# Side-chain changes in a nanobody against a CoA-binding protein

The target is a CoA-binding protein from Bacteroidota.

Target sequence: MEKTTLVLGASPKPDRFAYKAVRSLQRRSIPVIAIGRKDYDLEGIKIRKGKPGDIGPVHTVTLFLNPKNQEEYYDYILSLEPARIIFNPGTWNPAFAEIASKQGIQIVNDCMLIMLNNGKF

Starting nanobody, numbered sequentially along its chain: DVQLVESGGGLVQAGGSLGLSCAASGTLSSLNIMGWYRQAPGKQREMVATSFSEGSTGYADSAKGRFTISRDNAKNTVYLQMNSLKPEDTAVYYCNYMQIGPDLSTKDYWGQGTQVTVSS

Here is the predicted structure of the unmutated complex.
Amino acid sequence: MEKTTLVLGASPKPDRFAYKAVRSLQRRSIPVIAIGRKDYDLEGIKIRKGKPGDIGPVHTVTLFLNPKNQEEYYDYILSLEPARIIFNPGTWNPAFAEIASKQGIQIVNDCMLIMLNNGKF
Amino acid sequence: DVQLVESGGGLVQAGGSLGLSCAASGTLSSLNIMGWYRQAPGKQREMVATSFSEGSTGYADSAKGRFTISRDNAKNTVYLQMNSLKPEDTAVYYCNYMQIGPDLSTKDYWGQGTQVTVSS
Repeated sequence: MEKTTLVLGASPKPDRFAYKAVRSLQRRSIPVIAIGRKDYDLEGIKIRKGKPGDIGPVHTVTLFLNPKNQEEYYDYILSLEPARIIFNPGTWNPAFAEIASKQGIQIVNDCMLIMLNNGKF
Repeated sequence: DVQLVESGGGLVQAGGSLGLSCAASGTLSSLNIMGWYRQAPGKQREMVATSFSEGSTGYADSAKGRFTISRDNAKNTVYLQMNSLKPEDTAVYYCNYMQIGPDLSTKDYWGQGTQVTVSS
């Protein structure tokens, strides 16, 4: 199965962690779905606002939201039934991680940029 | 601001070894990625090895098995041990410090670079 990856907290700004993540996934031809605060067209990938219902199957949700900003997305993320959630540096949320883990979702507390570099993504 | 001081470059024969170091100082963050990049003449700068402040490391394919990145968080210093050097490893090696802020912004700081030359 393709590791179609939802970047939650996506940004078109090059100095944002999430921007670097989207670009890294693109360079590796990993299918990317991007959700952020505003609709944008970023280098051929649409950043979509809100909680779109038509994004297709998602294998991985990779978080670029702090724990407070994750709260509005708990139900949305769980509804996607991803195989795993990656909590990137600065996003670790043990309460949400426990909830998702009980539903059989793999929890990864690591930097996805390094995981991509070392083949563990 | 973050300042980076690189050392350890030089001239070495093929098959030899060099160790690079990079010390970071200034307004440092607990969450950061330090790493080594290199640029050969006429080529784009490329990642060689990266180290996350909380432990994971990554390597370019050209470096795997020959190069080892390590870090000393108490000294805010990252090291690159380069073994089995080949002429194609000849490049300027740059230290990078990517600071990760609480709002998940990043700032990249770069060293001045150190020349590594590998002769046949």

Nothing here is measured experimentally; all structures and binding effects are computational predictions.

## M98F

Met98, in the binder's CDR3 loop, rests against target Lys20. The computed verdict on M98F is strongly detrimental. The variant has no reliable bound position, so contacts cannot explain why, though a rigid ring may fit poorly where flexible methionine adapts. The starting design remains the running best.

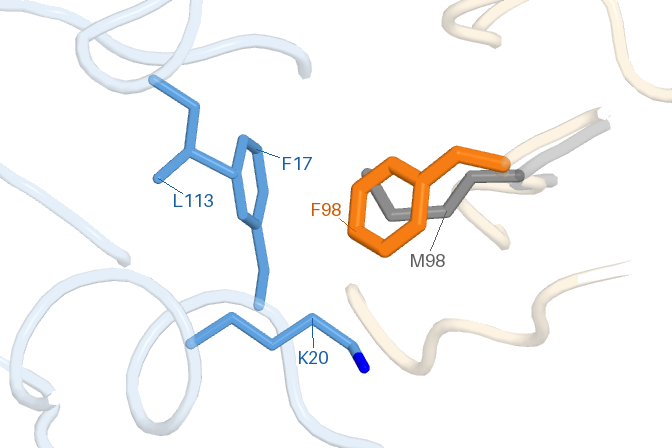
M98F near target Phe17, Lys20 and Leu113, with the old side chain gray, the new one orange and target residues blue. In every panel, a dashed line is a polar contact in that particular model; the discussion ignores those that don't recur across predictions.

## S51A/L104M

Ser51 in CDR2 grazes target Ile114. Leu104 in CDR3 lies against target Phe64, Leu65 and Gly90, with a backbone-to-backbone hydrogen bond to target Phe17. Carrying S51A/L104M, the binder is predicted to bind worse than the running best.

Ala51 stays marginal. Met104 keeps the backbone bond but trades target Leu65 for Thr91. Branched leucine may fit this largely nonpolar patch better, although neither change is isolated.

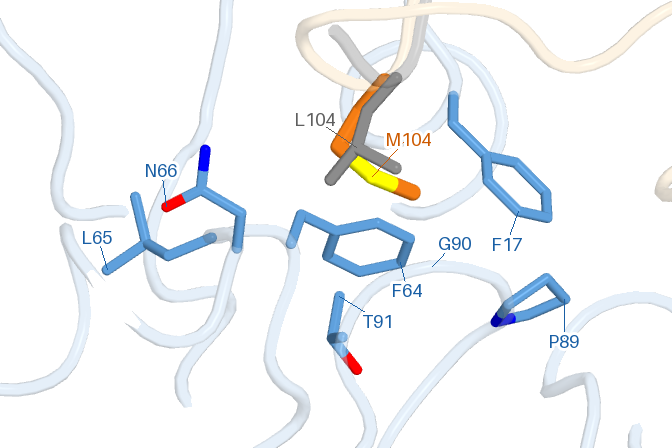
L104M among target Phe17, Phe64, Leu65, Gly90 and Thr91.

## L31V/S51A/F52L/L104R

Ser51 and Leu104 change again, along with CDR1's Leu31, which brushes target Pro89 and Gly90, and CDR2's Phe52, which covers target Pro89, Cys111 and Ile114. Computed against the running best, the combination is negative for binding.

Val31 settles against target Pro89, while binder Leu52 and Ile100 lose it. Arg104 hydrogen-bonds to the backbone of target Phe64 and exchanges target Gly90 for Asn66. Placing a charge on that patch may be costly, but any of the four changes could contribute.

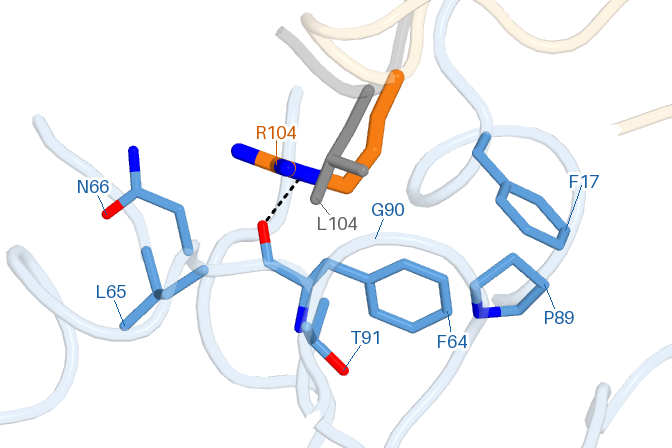
L104R among target Phe64, Leu65, Asn66 and Gly90.

## T57I/G58A

In CDR2, Thr57 hydrogen-bonds through its backbone to target Asn118, and Gly58 only skims the target helix at Ile114, Asn117 and Asn118. T57I/G58A is predicted to make a tighter binder and becomes the running best.

Ile57 preserves the backbone bond, and Ala58 nestles against target Asn117 and Asn118. The added methyl group plausibly fills a small gap, though Ile57 may also help.

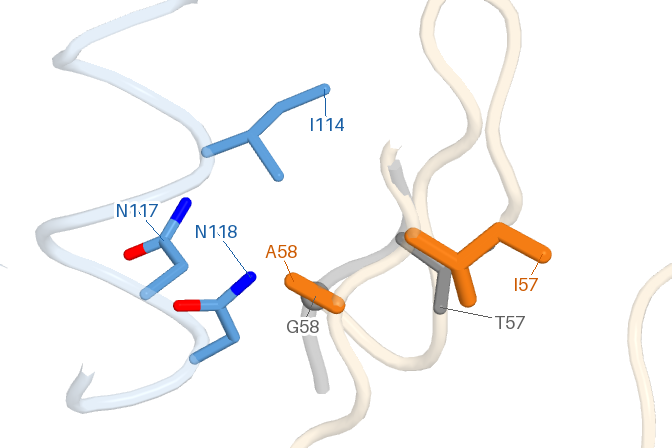
T57I/G58A beside target Ile114, Asn117 and Asn118.

## F52L

Binder Phe52, spanning target Pro89, Cys111 and Ile114, now changes alone. The modelled verdict on F52L is beneficial, and it is carried forward.

Leu52 retains only target Pro89, so added contact does not explain the gain; perhaps the smaller side chain eases crowding. The same change belongs to an earlier losing combination, which shows how little a group's outcome says about each member.

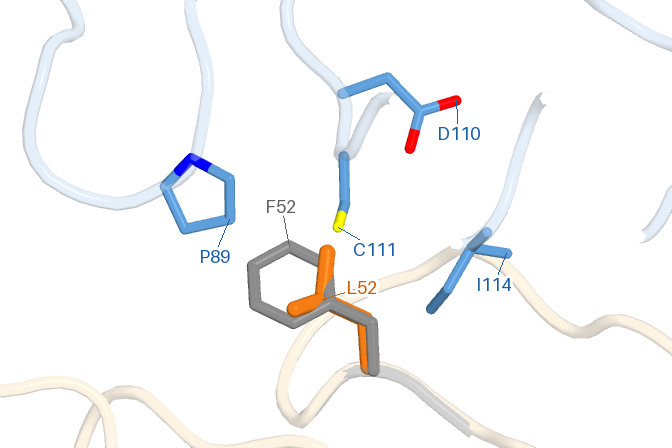
F52L near target Pro89, Asp110, Cys111 and Ile114.

## S105G

Ser105 in CDR3 makes only glancing contact with target Asp15 and Arg16. With S105G, the binder is expected to bind about like the running best, which stays unchanged. Gly105 is equally peripheral, suggesting that the serine hydroxyl contributes little.

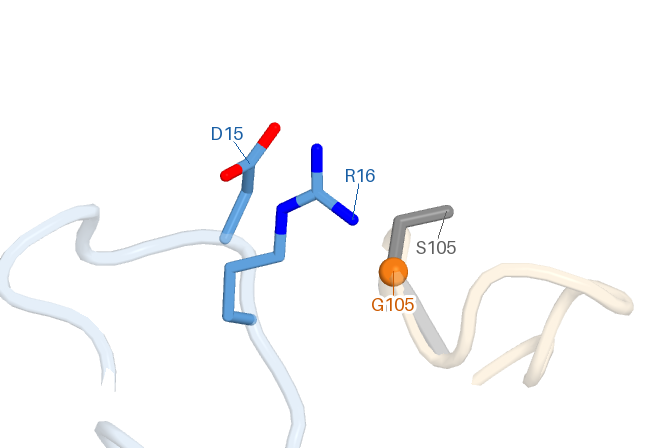
S105G beside target Asp15 and Arg16.

## L31I/E54R/I57T/A58G

Binder Leu31 now sits against target Pro89, while Glu54 has no lasting target contact. Ile57, bonded to target Asn118, and Ala58, against target Asn117 and Asn118, revert to their starting residues. Compared with the running best, the computed outcome is strongly negative.

Thr57 keeps the backbone bond, but Gly58 and Ile31 hardly reach the target. Arg54 finds no steady partner, and binder Leu104 adds target Thr91. Undoing the helpful pair probably explains part of the loss.

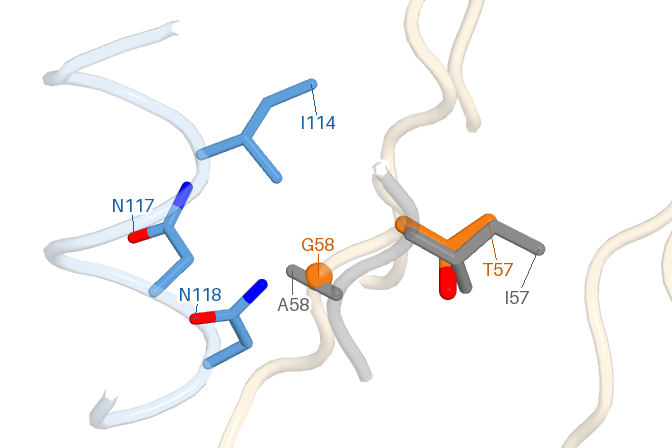
I57T/A58G beside target Ile114, Asn117 and Asn118.

## M98F/Q99M/G101L/S105G

Within CDR3, Met98 leans on target Lys20, Ser105 grazes target Asp15 and Arg16, and Gln99 and Gly101 make no persistent target contact. These changes likely make the modelled binder tighter, and all four join the running best.

Phe98 reaches target Leu113 as well as Lys20, and binder Leu104 gains packing against target Phe17. Met99 and Leu101 remain off the interface, with Gly105 at its edge. M98F alone is strongly unfavorable in the starting design, so context seems to matter: its new neighbors, or the adopted CDR2 changes, may help accommodate the ring.

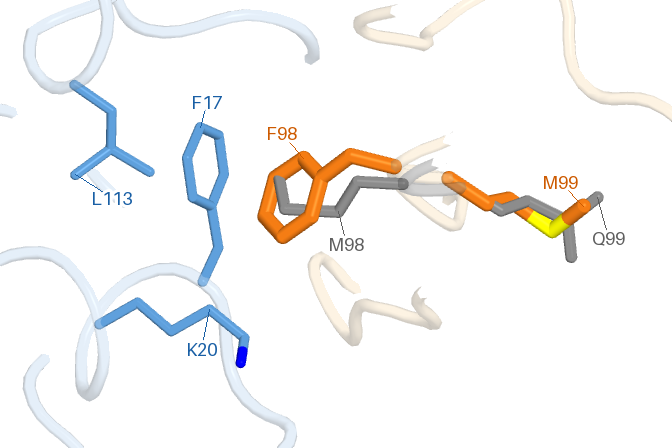
M98F/Q99M with target Phe17, Lys20 and Leu113.

## S56D/G105R

Ser56 in CDR2 hydrogen-bonds to target Asp110 and touches target Ile114; binder Gly105 skims target Asp15 and Arg16. Carrying S56D/G105R, the binder is predicted to bind worse than the running best.

Asp56 gains a salt bridge to target Lys120 and a hydrogen bond to target Asn118, but sits beside the target's negative Asp110. Arg105 presses against target Asp15 and positive Arg16, and binder Asp103 loses its salt bridge to that arginine. Like-charge repulsion may outweigh the new attractions.

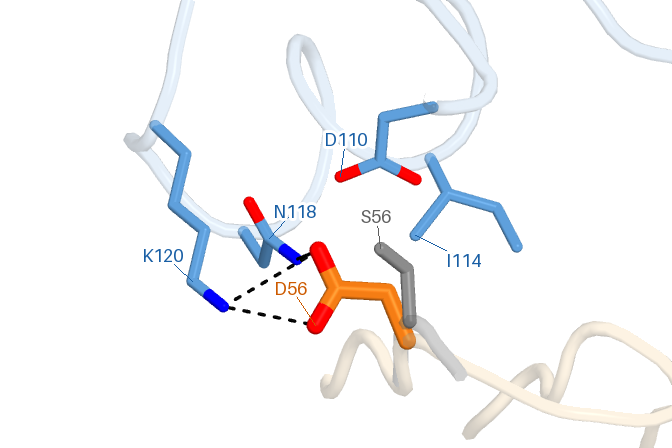
S56D among target Asp110, Ile114, Asn118 and Lys120.

## I100W/G105Y

Binder Ile100 lies against target Phe17 and Pro89, while Gly105 scarcely meets target Asp15 and Arg16. Computed against the running best, I100W/G105Y is negative for binding.

Trp100 adds target Cys111, and Tyr105 covers target Asp15 and Arg16 and hydrogen-bonds to target Lys13. Binder Leu52 gains target Ile114, but Phe98 loses target Leu113 and Leu104 loses its packing with target Phe17. The large rings may make their contacts by displacing well-placed neighbors.

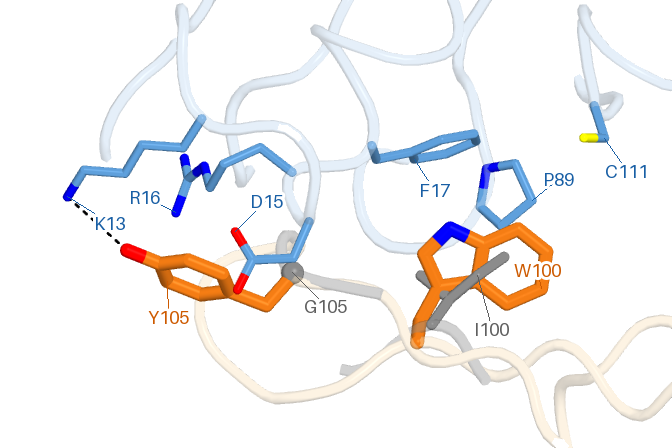
I100W/G105Y with target Lys13, Asp15, Arg16, Phe17, Pro89 and Cys111.

## L31F/T50R/S56D/T106A

On the binder, Leu31 touches target Pro89, Thr50 brushes target Ile114, and Ser56 bonds to target Asp110. Thr106 hydrogen-bonds through both backbone and side chain to the backbone of target Asp15, and rests on target Phe17 and Lys20. The changes are expected to make a much looser binder than the running best.

No dependable complex emerges, leaving the cause uncertain. Alanine lacks threonine's bonding hydroxyl, and the other changes add bulk or charge.

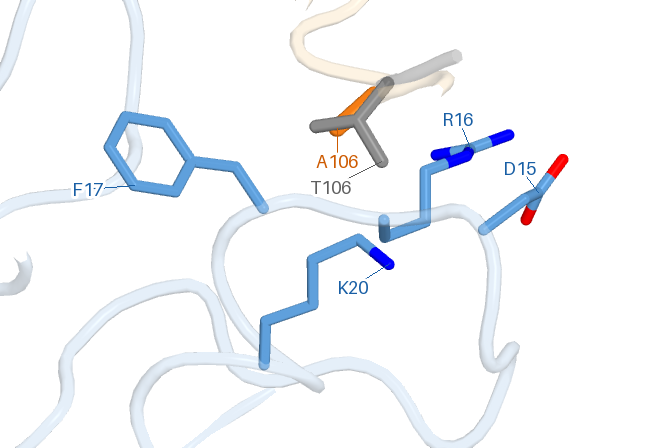
T106A near target Asp15, Arg16, Phe17 and Lys20.

## L31H/G55R

Binder Leu31 contacts target Pro89, and Gly55 in CDR2 has no stable target partner. The predicted verdict on L31H/G55R is beneficial, making it the running best.

His31 covers both target Pro89 and Gly90, while Arg55 just reaches target Lys120. Binder Ile33 gains target Cys111, although Ser56 stops packing against target Ile114, and Leu104 against target Phe17. A flat imidazole ring may suit the proline-glycine loop, but the credit cannot be divided between the changes.

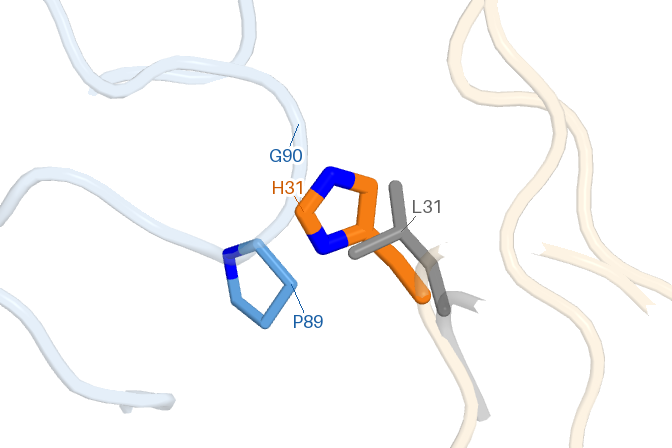
L31H beside target Pro89 and Gly90.

## F98Y/L104A

Binder Phe98 now contacts target Phe17, Lys20 and Leu113, and Leu104 spans target Phe64, Leu65, Gly90 and Thr91. With F98Y/L104A, the binder is predicted to bind far worse than the running best.

Tyr98 retains only target Lys20, and Ala104 only its backbone bond to target Phe17. Binder Asp103 also loses its salt bridge to target Arg16. Lost nonpolar packing is a likely cause: alanine is too short to cover its patch, and tyrosine's hydroxyl may shift the ring.

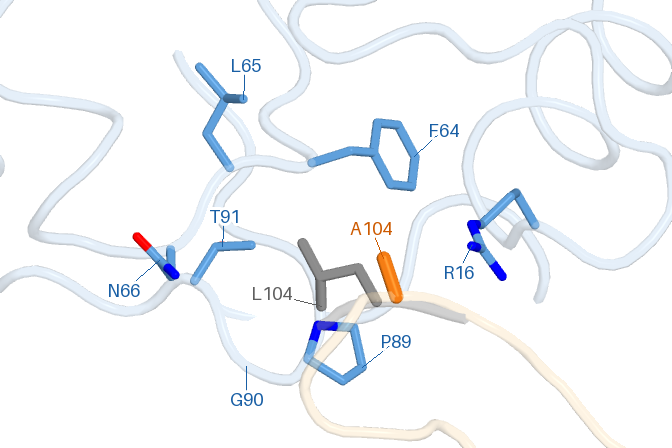
L104A with target Arg16, Phe64, Leu65, Gly90 and Thr91.

## S56P/D108S

Binder Ser56 hydrogen-bonds to target Asp110. Asp108 in CDR3, salt-bridged to target Lys20 in the starting design, now only grazes it. Against the running best, the computed effect of S56P/D108S is strongly negative.

Pro56 touches target Asp110 without bonding, and Ser108 has no steady contact. Binder Ile33 loses target Cys111, and Phe98 loses target Phe17. Proline cannot donate a hydrogen bond and may distort CDR2, though removing the charge at 108 could also matter.

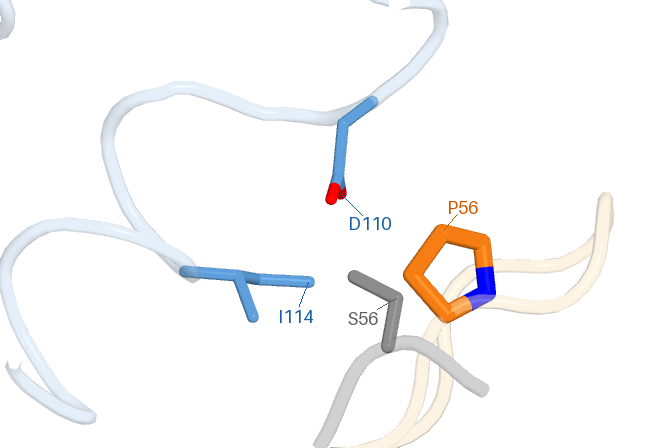
S56P beside target Asp110 and Ile114.

## S56G/D103P

Binder Ser56 bonds to target Asp110, while Asp103 holds target Arg16 through a salt bridge and a backbone hydrogen bond. S56G/D103P is predicted to make a far looser binder than the running best.

The variant cannot be placed on the target with confidence. Removing polar anchors from both CDR2 and CDR3, while altering their flexibility, is a plausible reason.

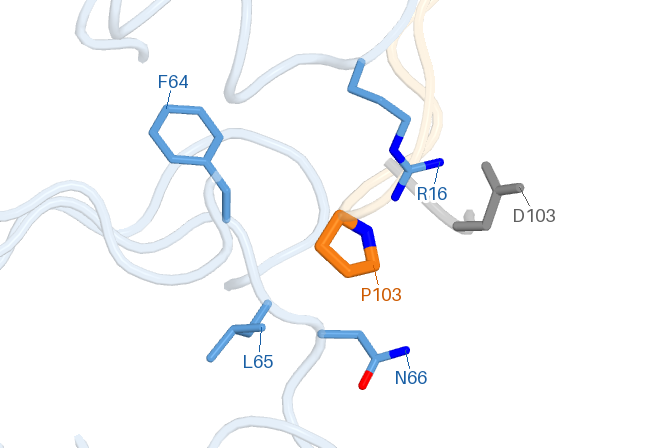
D103P laid onto the earlier design's pose, near target Arg16, Phe64, Leu65 and Asn66.

## L104Y/T106I

Binder Leu104 occupies the patch around target Phe64, and Thr106 offers its hydroxyl to the backbone of target Asp15. Carrying L104Y/T106I, the binder is expected to bind far worse than the running best.

Tyr104 keeps leucine's contacts and adds hydrogen bonds to the backbones of target Asn66 and Gly90. Ile106 keeps its backbone bond and packs more widely, but the hydroxyl bond is gone, and binder Ile33 loses target Cys111. That missing bond, or strain from the larger ring, may outweigh the gains.

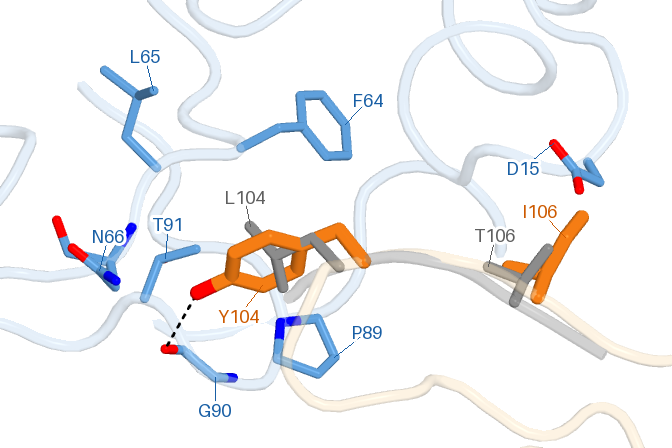
L104Y/T106I with target Asp15, Phe64, Leu65, Asn66 and Gly90.

## What this target wants from a binder

The best design overall carries L31H/F52L/G55R/T57I/G58A/M98F/Q99M/G101L/S105G and is predicted to bind far better than the start, with a confidently modelled interface.

Final sequence: DVQLVESGGGLVQAGGSLGLSCAASGTLSSHNIMGWYRQAPGKQREMVATSLSERSIAYADSAKGRFTISRDNAKNTVYLQMNSLKPEDTAVYYCNYFMILPDLGTKDYWGQGTQVTVSS

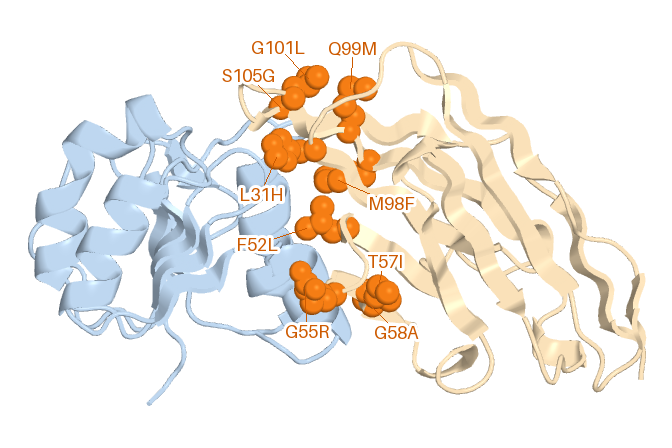
The whole final complex, with the target pale blue, the binder pale orange and side chains that differ from the start as orange spheres.

In CDR3, the predictions favor polar anchors beside nonpolar packing. Asp103 pairs with target Arg16, while Leu104 and Thr106 bond to the target backbone at Phe17 and Asp15. Leu104 also covers target Phe64, Leu65, Gly90 and Thr91, and Ile100 bridges target Phe17 and Pro89. Phe98, given suitable surroundings, lies against target Phe17, Lys20 and Leu113.

Elsewhere they favor moderately sized His31 and Leu52 at target Pro89, and a small hydrogen-bond donor, Ser56, at target Asp110. Binder Ile33, Met47 and Ala58 supply nonpolar packing along the target from Cys111 to Asn118, supported by the backbone bond of binder Ile57.

The predictions disfavor variants that put like charges beside target Asp110 or Arg16, add bulk at binder positions 100 and 105, or replace binder Ser56, Asp103, Leu104 or Thr106, though each of these lessons comes from combined changes. Preserving the anchors and a close fit appears to matter more than adding contacts.